# Reshaping a nanobody against a bacterial glutathione S-transferase

The starting design is a nanobody that rests its three CDR loops against a largely hydrophobic face of its target, a bacterial glutathione S-transferase. Every structure and outcome here is a computational prediction, and none comes from an experiment.

Target sequence: MAPASDTTLRIEDAVNDLCPWSGKPIVPEALTLYNGAVVGFCDAACRDKFARAVASFEDALRARRVANAGLHQ

Starting nanobody: QVQLVQSGGGLVQAGGSLRLSCAASVRSSSIAFMGWYRQAPGKQRELVADILINGDTDYADSGKGRFTISRDNAKNTVYLQMNRLKPEDTAVYYCHALALGGSVGVAWGQGTQVTVSS

Here is the predicted structure of the unmutated complex.
Amino acid sequence: MAPASDTTLRIEDAVNDLCPWSGKPIVPEALTLYNGAVVGFCDAACRDKFARAVASFEDALRARRVANAGLHQ
Amino acid sequence: QVQLVQSGGGLVQAGGSLRLSCAASVRSSSIAFMGWYRQAPGKQRELVADILINGDTDYADSGKGRFTISRDNAKNTVYLQMNRLKPEDTAVYYCHALALGGSVGVAWGQGTQVTVSS
Repeated sequence: MAPASDTTLRIEDAVNDLCPWSGKPIVPEALTLYNGAVVGFCDAACRDKFARAVASFEDALRARRVANAGLHQ
Repeated sequence: QVQLVQSGGGLVQAGGSLRLSCAASVRSSSIAFMGWYRQAPGKQRELVADILINGDTDYADSGKGRFTISRDNAKNTVYLQMNRLKPEDTAVYYCHALALGGSVGVAWGQGTQVTVSS
């Protein structure tokens, strides 16, 4: 387990003050990490929507990498 | 640095159809997500439909079966086809986009009024 771990995100580290979905202030219980940056949301539903979008994007990237690597396996 | 320009909308009689368009301008990121939200007077903004980079779509129950989201990747444009419109669909419709792959880029369109008269 990493001692400066991403599992304990701080609202003061967030790159945004307002929820990207609602425009409401972000809250400390609705944070996530993306690409080294803390991103905040107004509630868990908005954070989870962001997480879904990230997962879909990363799955697309992973599928592309697997296809490239697997051409000779 | 995502910029969104909406078009479409307006006044239509119940049972009619409208097509909303939203074009995204990006410089160095990929659009991971595009969708529409709507806000009626006195109500909270709610999801209408979205589409992910992999083509997966999601529809709110209120428009399911009547609304279709589609995406033209060559133009970075998303469309919402709204059929069998009801007075309850009256709202301001906002396009939304999320760019990933670098810094997080979030954008909202300017909003377009859709009014469905009985």

Numbering runs sequentially along each chain, without an antibody scheme. In CDR3, Leu100 nestles among the target's Tyr34, Phe50, Val54 and Phe57, while the backbones of Gly101 and Gly102 hydrogen-bond to target Tyr34 and Asn35. CDR1 touches target Phe57 and Trp21, and Asp50 in CDR2 forms a salt bridge with target Lys49.

## Lys33, Arg50 and Phe100

What happens with lysine in place of Phe33, arginine in place of Asp50 and phenylalanine in place of Leu100? The result is a predicted loss. No reliable pose emerges, though two new positive charges could plausibly repel target Lys49.

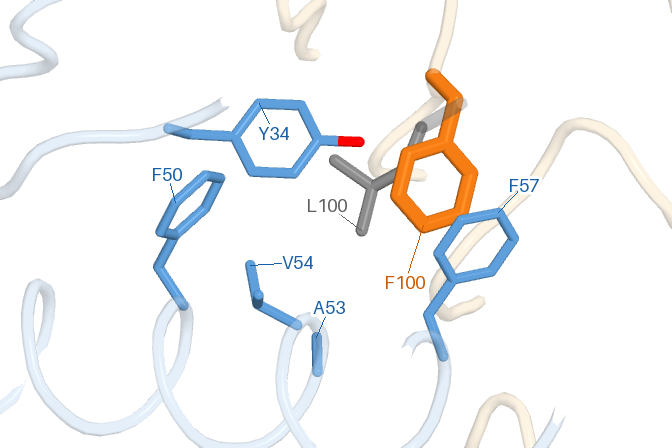
Phenylalanine (orange) in place of Leu100 (gray), overlaid on the earlier pose near target Tyr34 and Phe57 (blue). Only one of the repeated predictions is pictured each time, with dashes for its possible hydrogen bonds; only those that persist from model to model count as bonds in the text.

## Phe98, Ala101 and Phe106

How about phenylalanine in place of both Leu98 and Val106, with alanine in place of Gly101? Predicted binding holds level. Within CDR3, Phe106 adds target Val39, Phe98 loses target Phe50, and Ala101 trades the bond to target Tyr34 for contact with Phe57. These shifts may cancel.

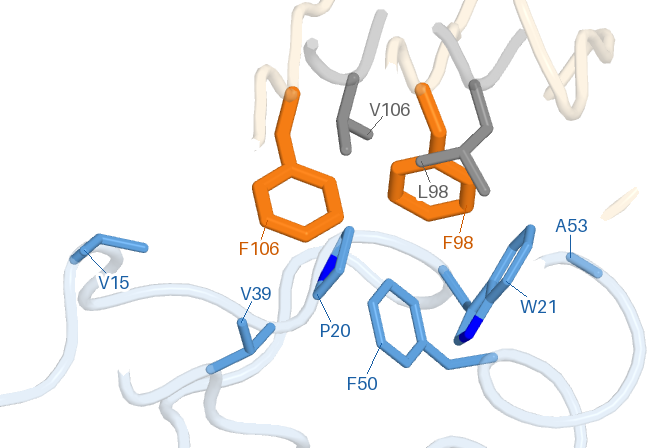
Phenylalanine in place of Leu98 and Val106, near target Pro20, Val39 and Phe50.

## Gln33, Val96 and Phe100

What follows from glutamine in place of Phe33, valine in place of His96 and phenylalanine in place of Leu100? This variant is expected to be a weaker binder. Its pose is uncertain, but removing the rings that met target Trp21 and Pro20 may contribute.

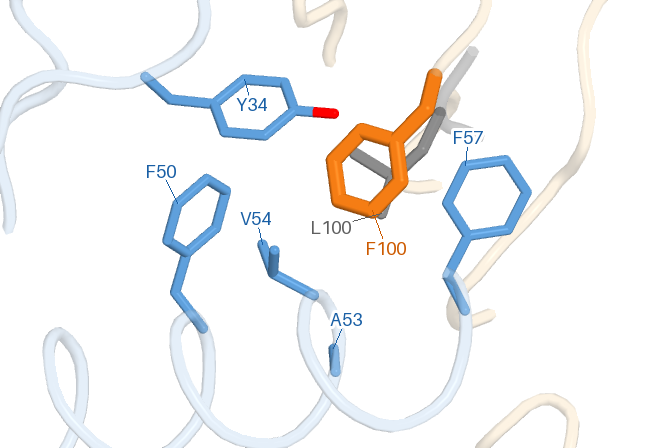
Phenylalanine in place of Leu100, near target Tyr34, Phe50 and Phe57.

## Asn30, Met104 and His105

What about asparagine in place of Ser30, methionine in place of Val104 and histidine in place of Gly105? The modelled interaction gets stronger, and this becomes the working design. The longer Met104 keeps target Tyr34 and reaches Val39 and Phe50. It is the likeliest contributor, since Asn30 only grazes target Phe57 and His105 finds no lasting partner.

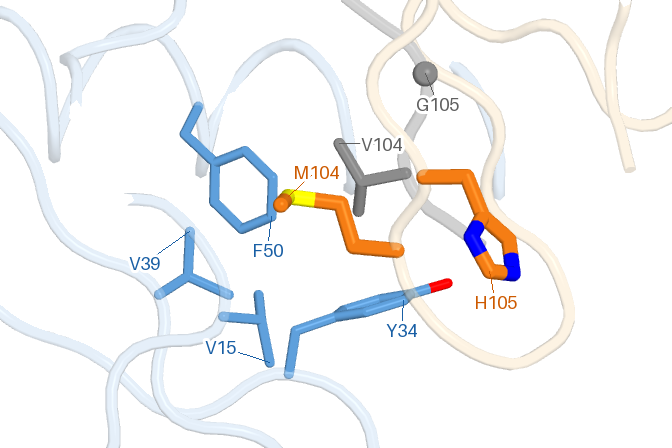
Methionine in place of Val104 and histidine in place of Gly105, near target Tyr34, Val39 and Phe50.

## Phe52, Phe98 and Glu102

Does phenylalanine in place of Leu52 and Leu98, with glutamate in place of Gly102, matter? The prediction hardly moves. Phe52 in CDR2 adds target Lys49 and Arg52, Phe98 adds target Trp21 and Ala53, and Glu102 preserves the backbone bond. The contacts do not explain why this broader footprint earns nothing.

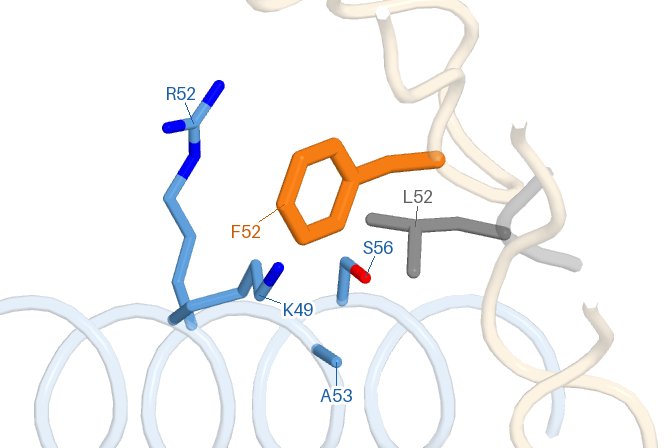
Phenylalanine in place of Leu52, near target Lys49, Arg52 and Ala53.

## Leu32, Trp100 and Leu103

How does leucine in place of Ala32 and Ser103 fare alongside tryptophan in place of Leu100? It brings a large predicted loss, with no dependable pose. Binder Ala32 and Leu100 both lie against target Phe57, so larger side chains may crowd that helix.

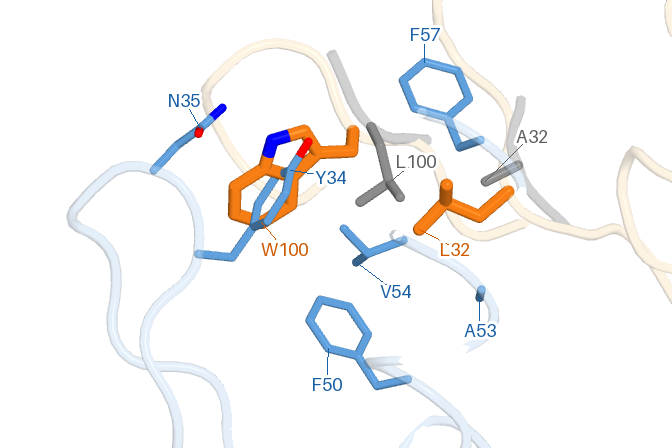
Tryptophan in place of Leu100 and leucine in place of Ala32, overlaid on the earlier pose near target Phe57.

## Asp33, Lys58 and Val104

What comes of aspartate in place of Phe33, lysine in place of Asp58 and valine in place of Met104? Expected binding is about the same. The salt bridge from binder position 58 to target Lys49 passes to Asp33, perhaps an even trade. Position 33 gives up target Trp21, but binder His96 gains a hydrogen bond to it. Val104 falls short of target Val39.

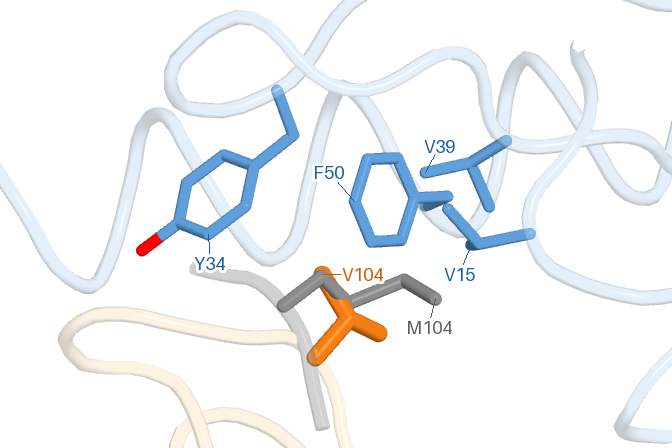
Valine in place of Met104, near target Tyr34, Val39 and Phe50.

## Tyr29, Tyr50 and Tyr54

What does tyrosine do in place of Ser29, Asp50 and Asn54? The modelled interaction gets weaker. All three rings find partners: target Arg64 for Tyr29, target Trp21 and Lys49 for Tyr50, and target Ser56, Asp59 and Ala60 for Tyr54. Losing the binder's Asp50 salt bridge may outweigh them.

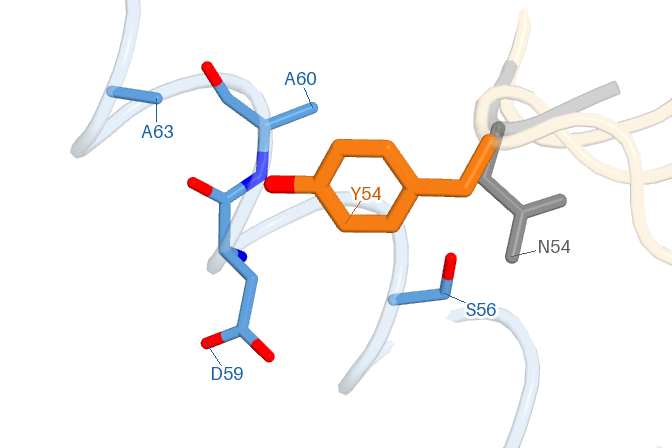
Tyrosine in place of Asn54, near target Ser56, Asp59 and Ala60.

## Ser56

And serine in place of the binder's Asp56? Predicted binding is essentially unchanged. A CDR2 salt bridge to target Arg52 disappears, suggesting that this charge pair contributes little.

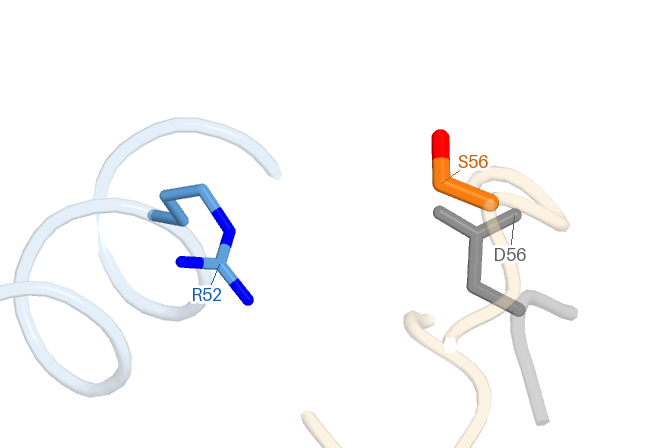
Serine in place of Asp56, near target Arg52.

## Thr30, Ala52 and Arg100

What happens with threonine in place of Asn30, alanine in place of Leu52 and arginine in place of Leu100? A much weaker binder is expected. The pose is unresolved, but charged arginine probably suits leucine's greasy pocket poorly.

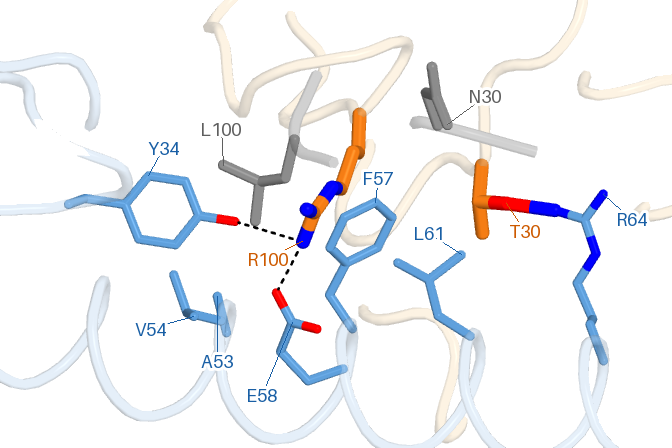
Arginine in place of Leu100 and threonine in place of Asn30, near target Tyr34, Val54 and Phe57.

## Ser30, Met33 and Val104

How about serine in place of Asn30, methionine in place of Phe33 and valine in place of Met104? This is a large predicted gain and the new working design. Position 33 in CDR1 moves from target Trp21 to Lys49 and Ala53, while binder His96 and Val106 engage Trp21. Flexible methionine may fit the helix better than a rigid ring. The other two replacements restore starting residues, which points toward Met33 without isolating it.

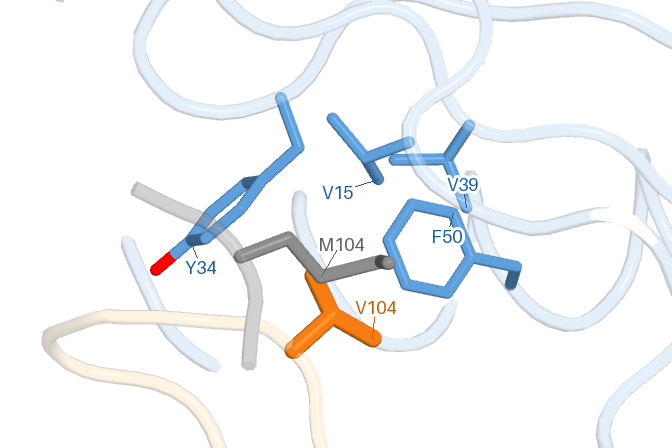
Valine in place of Met104, beside target Tyr34 and Phe50.

## Thr29, Val32 and Ala102

What follows from threonine in place of Ser29, valine in place of Ala32 and alanine in place of Gly102? The modelled interaction gets much weaker. The nanobody shifts, position 29 loses its hydrogen bond to target Arg64, and binder Met33 and Tyr37 let go of target Lys49. Branched Val32, no longer touching target Ala53, may be wedging the surfaces apart.

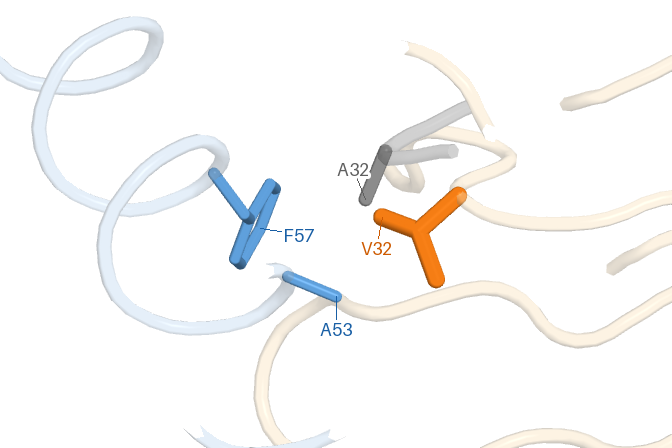
Valine in place of Ala32, near target Ala53 and Phe57.

## Phe100, Glu102 and Ile106

What about phenylalanine in place of Leu100, glutamate in place of Gly102 and isoleucine in place of Val106? The predicted loss is large. Phe100 keeps leucine's neighbours, but Ile106 exchanges target Trp21 for Asn16. Binder Ala32 and Met33 leave target Ala53, and His96 loses its bond to target Trp21. Extra bulk in CDR3 may unseat the surrounding interface.

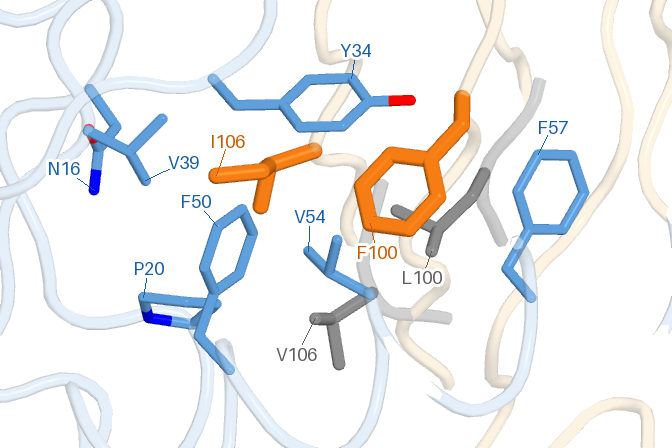
Phenylalanine in place of Leu100 and isoleucine in place of Val106, near target Pro20, Tyr34 and Phe57.

## Met104

What does methionine in place of Val104 do alone? The variant is expected to be a stronger binder and becomes the working design. Met104 retains target Tyr34 and Phe50 and extends to Val39 and Phe41, apparently filling hydrophobic space beyond valine's reach.

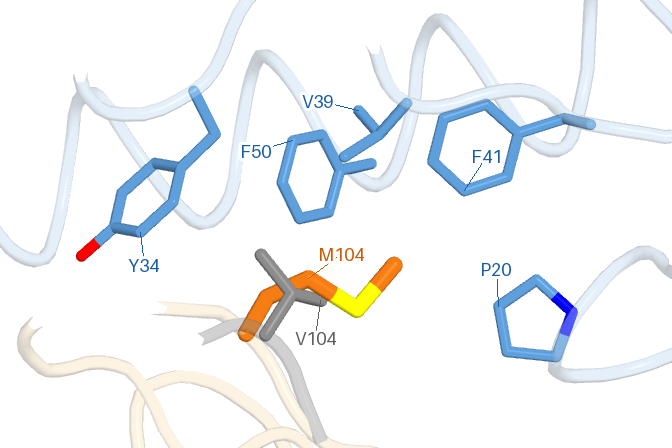
Methionine in place of Val104, near target Tyr34, Val39, Phe41 and Phe50.

## Tyr30, Arg98 and Lys100

How do tyrosine in place of Ser30, arginine in place of Leu98 and lysine in place of Leu100 fare? They give a large predicted loss and no trustworthy pose. Both leucines sit against target aromatic rings, where burying charges is probably costly.

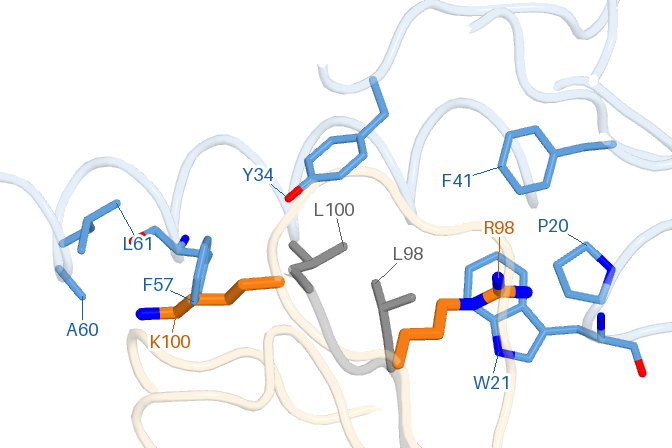
Lysine in place of Leu100 and arginine in place of Leu98, overlaid on the earlier pose near target Trp21, Tyr34 and Phe57.

## Trp32

And tryptophan in place of Ala32? The modelled interaction weakens sharply, leaving no convincing pose. Alanine's methyl group sits against target Ala53 and Phe57, where there seems to be no room for a double ring.

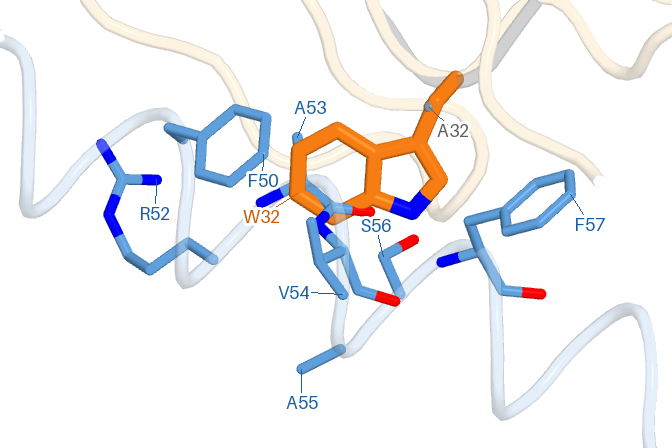
Tryptophan in place of Ala32, overlaid on the earlier pose near target Ala53 and Phe57.

## Gln54, Ile98 and Val100

What comes of glutamine in place of Asn54, isoleucine in place of Leu98 and valine in place of Leu100? This is expected to be a far weaker binder. Gln54 adds target Ala60, but Ile98 loses target Phe50, Val100 loses target Val54, and Met33 leaves the target helix. Side-chain shape seems to matter as well as hydrophobicity.

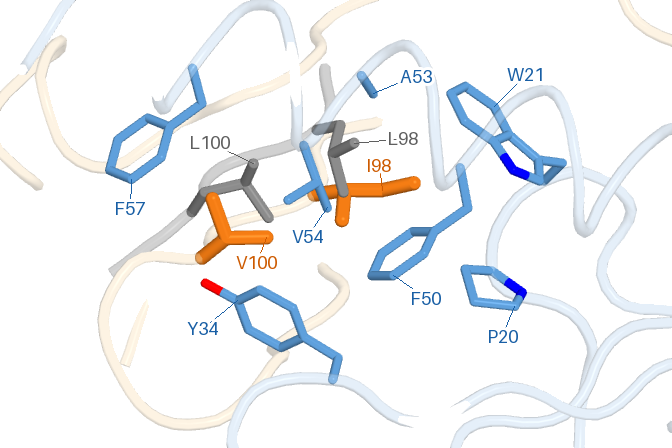
Valine in place of Leu100 and isoleucine in place of Leu98, near target Trp21, Phe50 and Val54.

## What this target wants

The best design carries methionine in place of Phe33 and Val104, and histidine in place of Gly105. It has a confidently modelled interface and is expected to bind far more strongly than the start.

Final nanobody: QVQLVQSGGGLVQAGGSLRLSCAASVRSSSIAMMGWYRQAPGKQRELVADILINGDTDYADSGKGRFTISRDNAKNTVYLQMNRLKPEDTAVYYCHALALGGSMHVAWGQGTQVTVSS

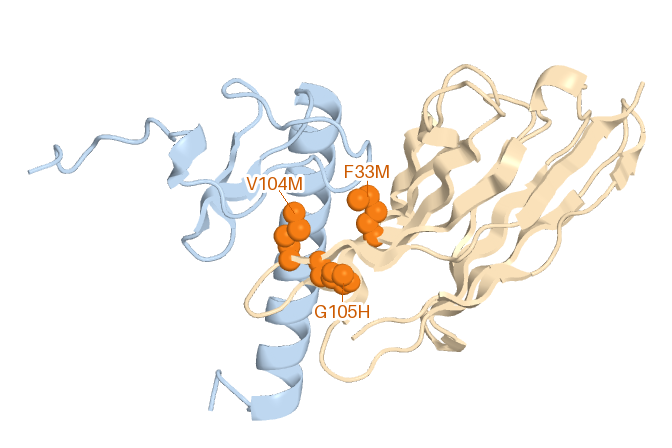
The final complex, with the target pale blue, the binder pale orange and the changed side chains as orange spheres.

The predictions favor a closely fitted hydrophobic CDR3: Leu98 against target Trp21 and Phe50, Leu100 among target Tyr34, Val54 and Phe57, and a long, flexible Met104 reaching target Val39 and Phe41. In CDR1 they favor a small Ala32 and a pliable Met33 beside target Ala53. Polar contacts surround this core, with binder Asp50 and Tyr37 holding target Lys49, His96 bonding to target Trp21, and the backbones of Gly101 and Gly102 meeting target Tyr34 and Asn35.

They argue against enlarging Ala32, putting positive charges in the hydrophobic core or, more tentatively, removing Asp50. Every variant that replaces Leu100 is a predicted loss, although none changes it alone. Extra aromatic bulk often adds contacts without a predicted gain, so the better bet is a side chain that fills a gap while leaving its neighbours seated.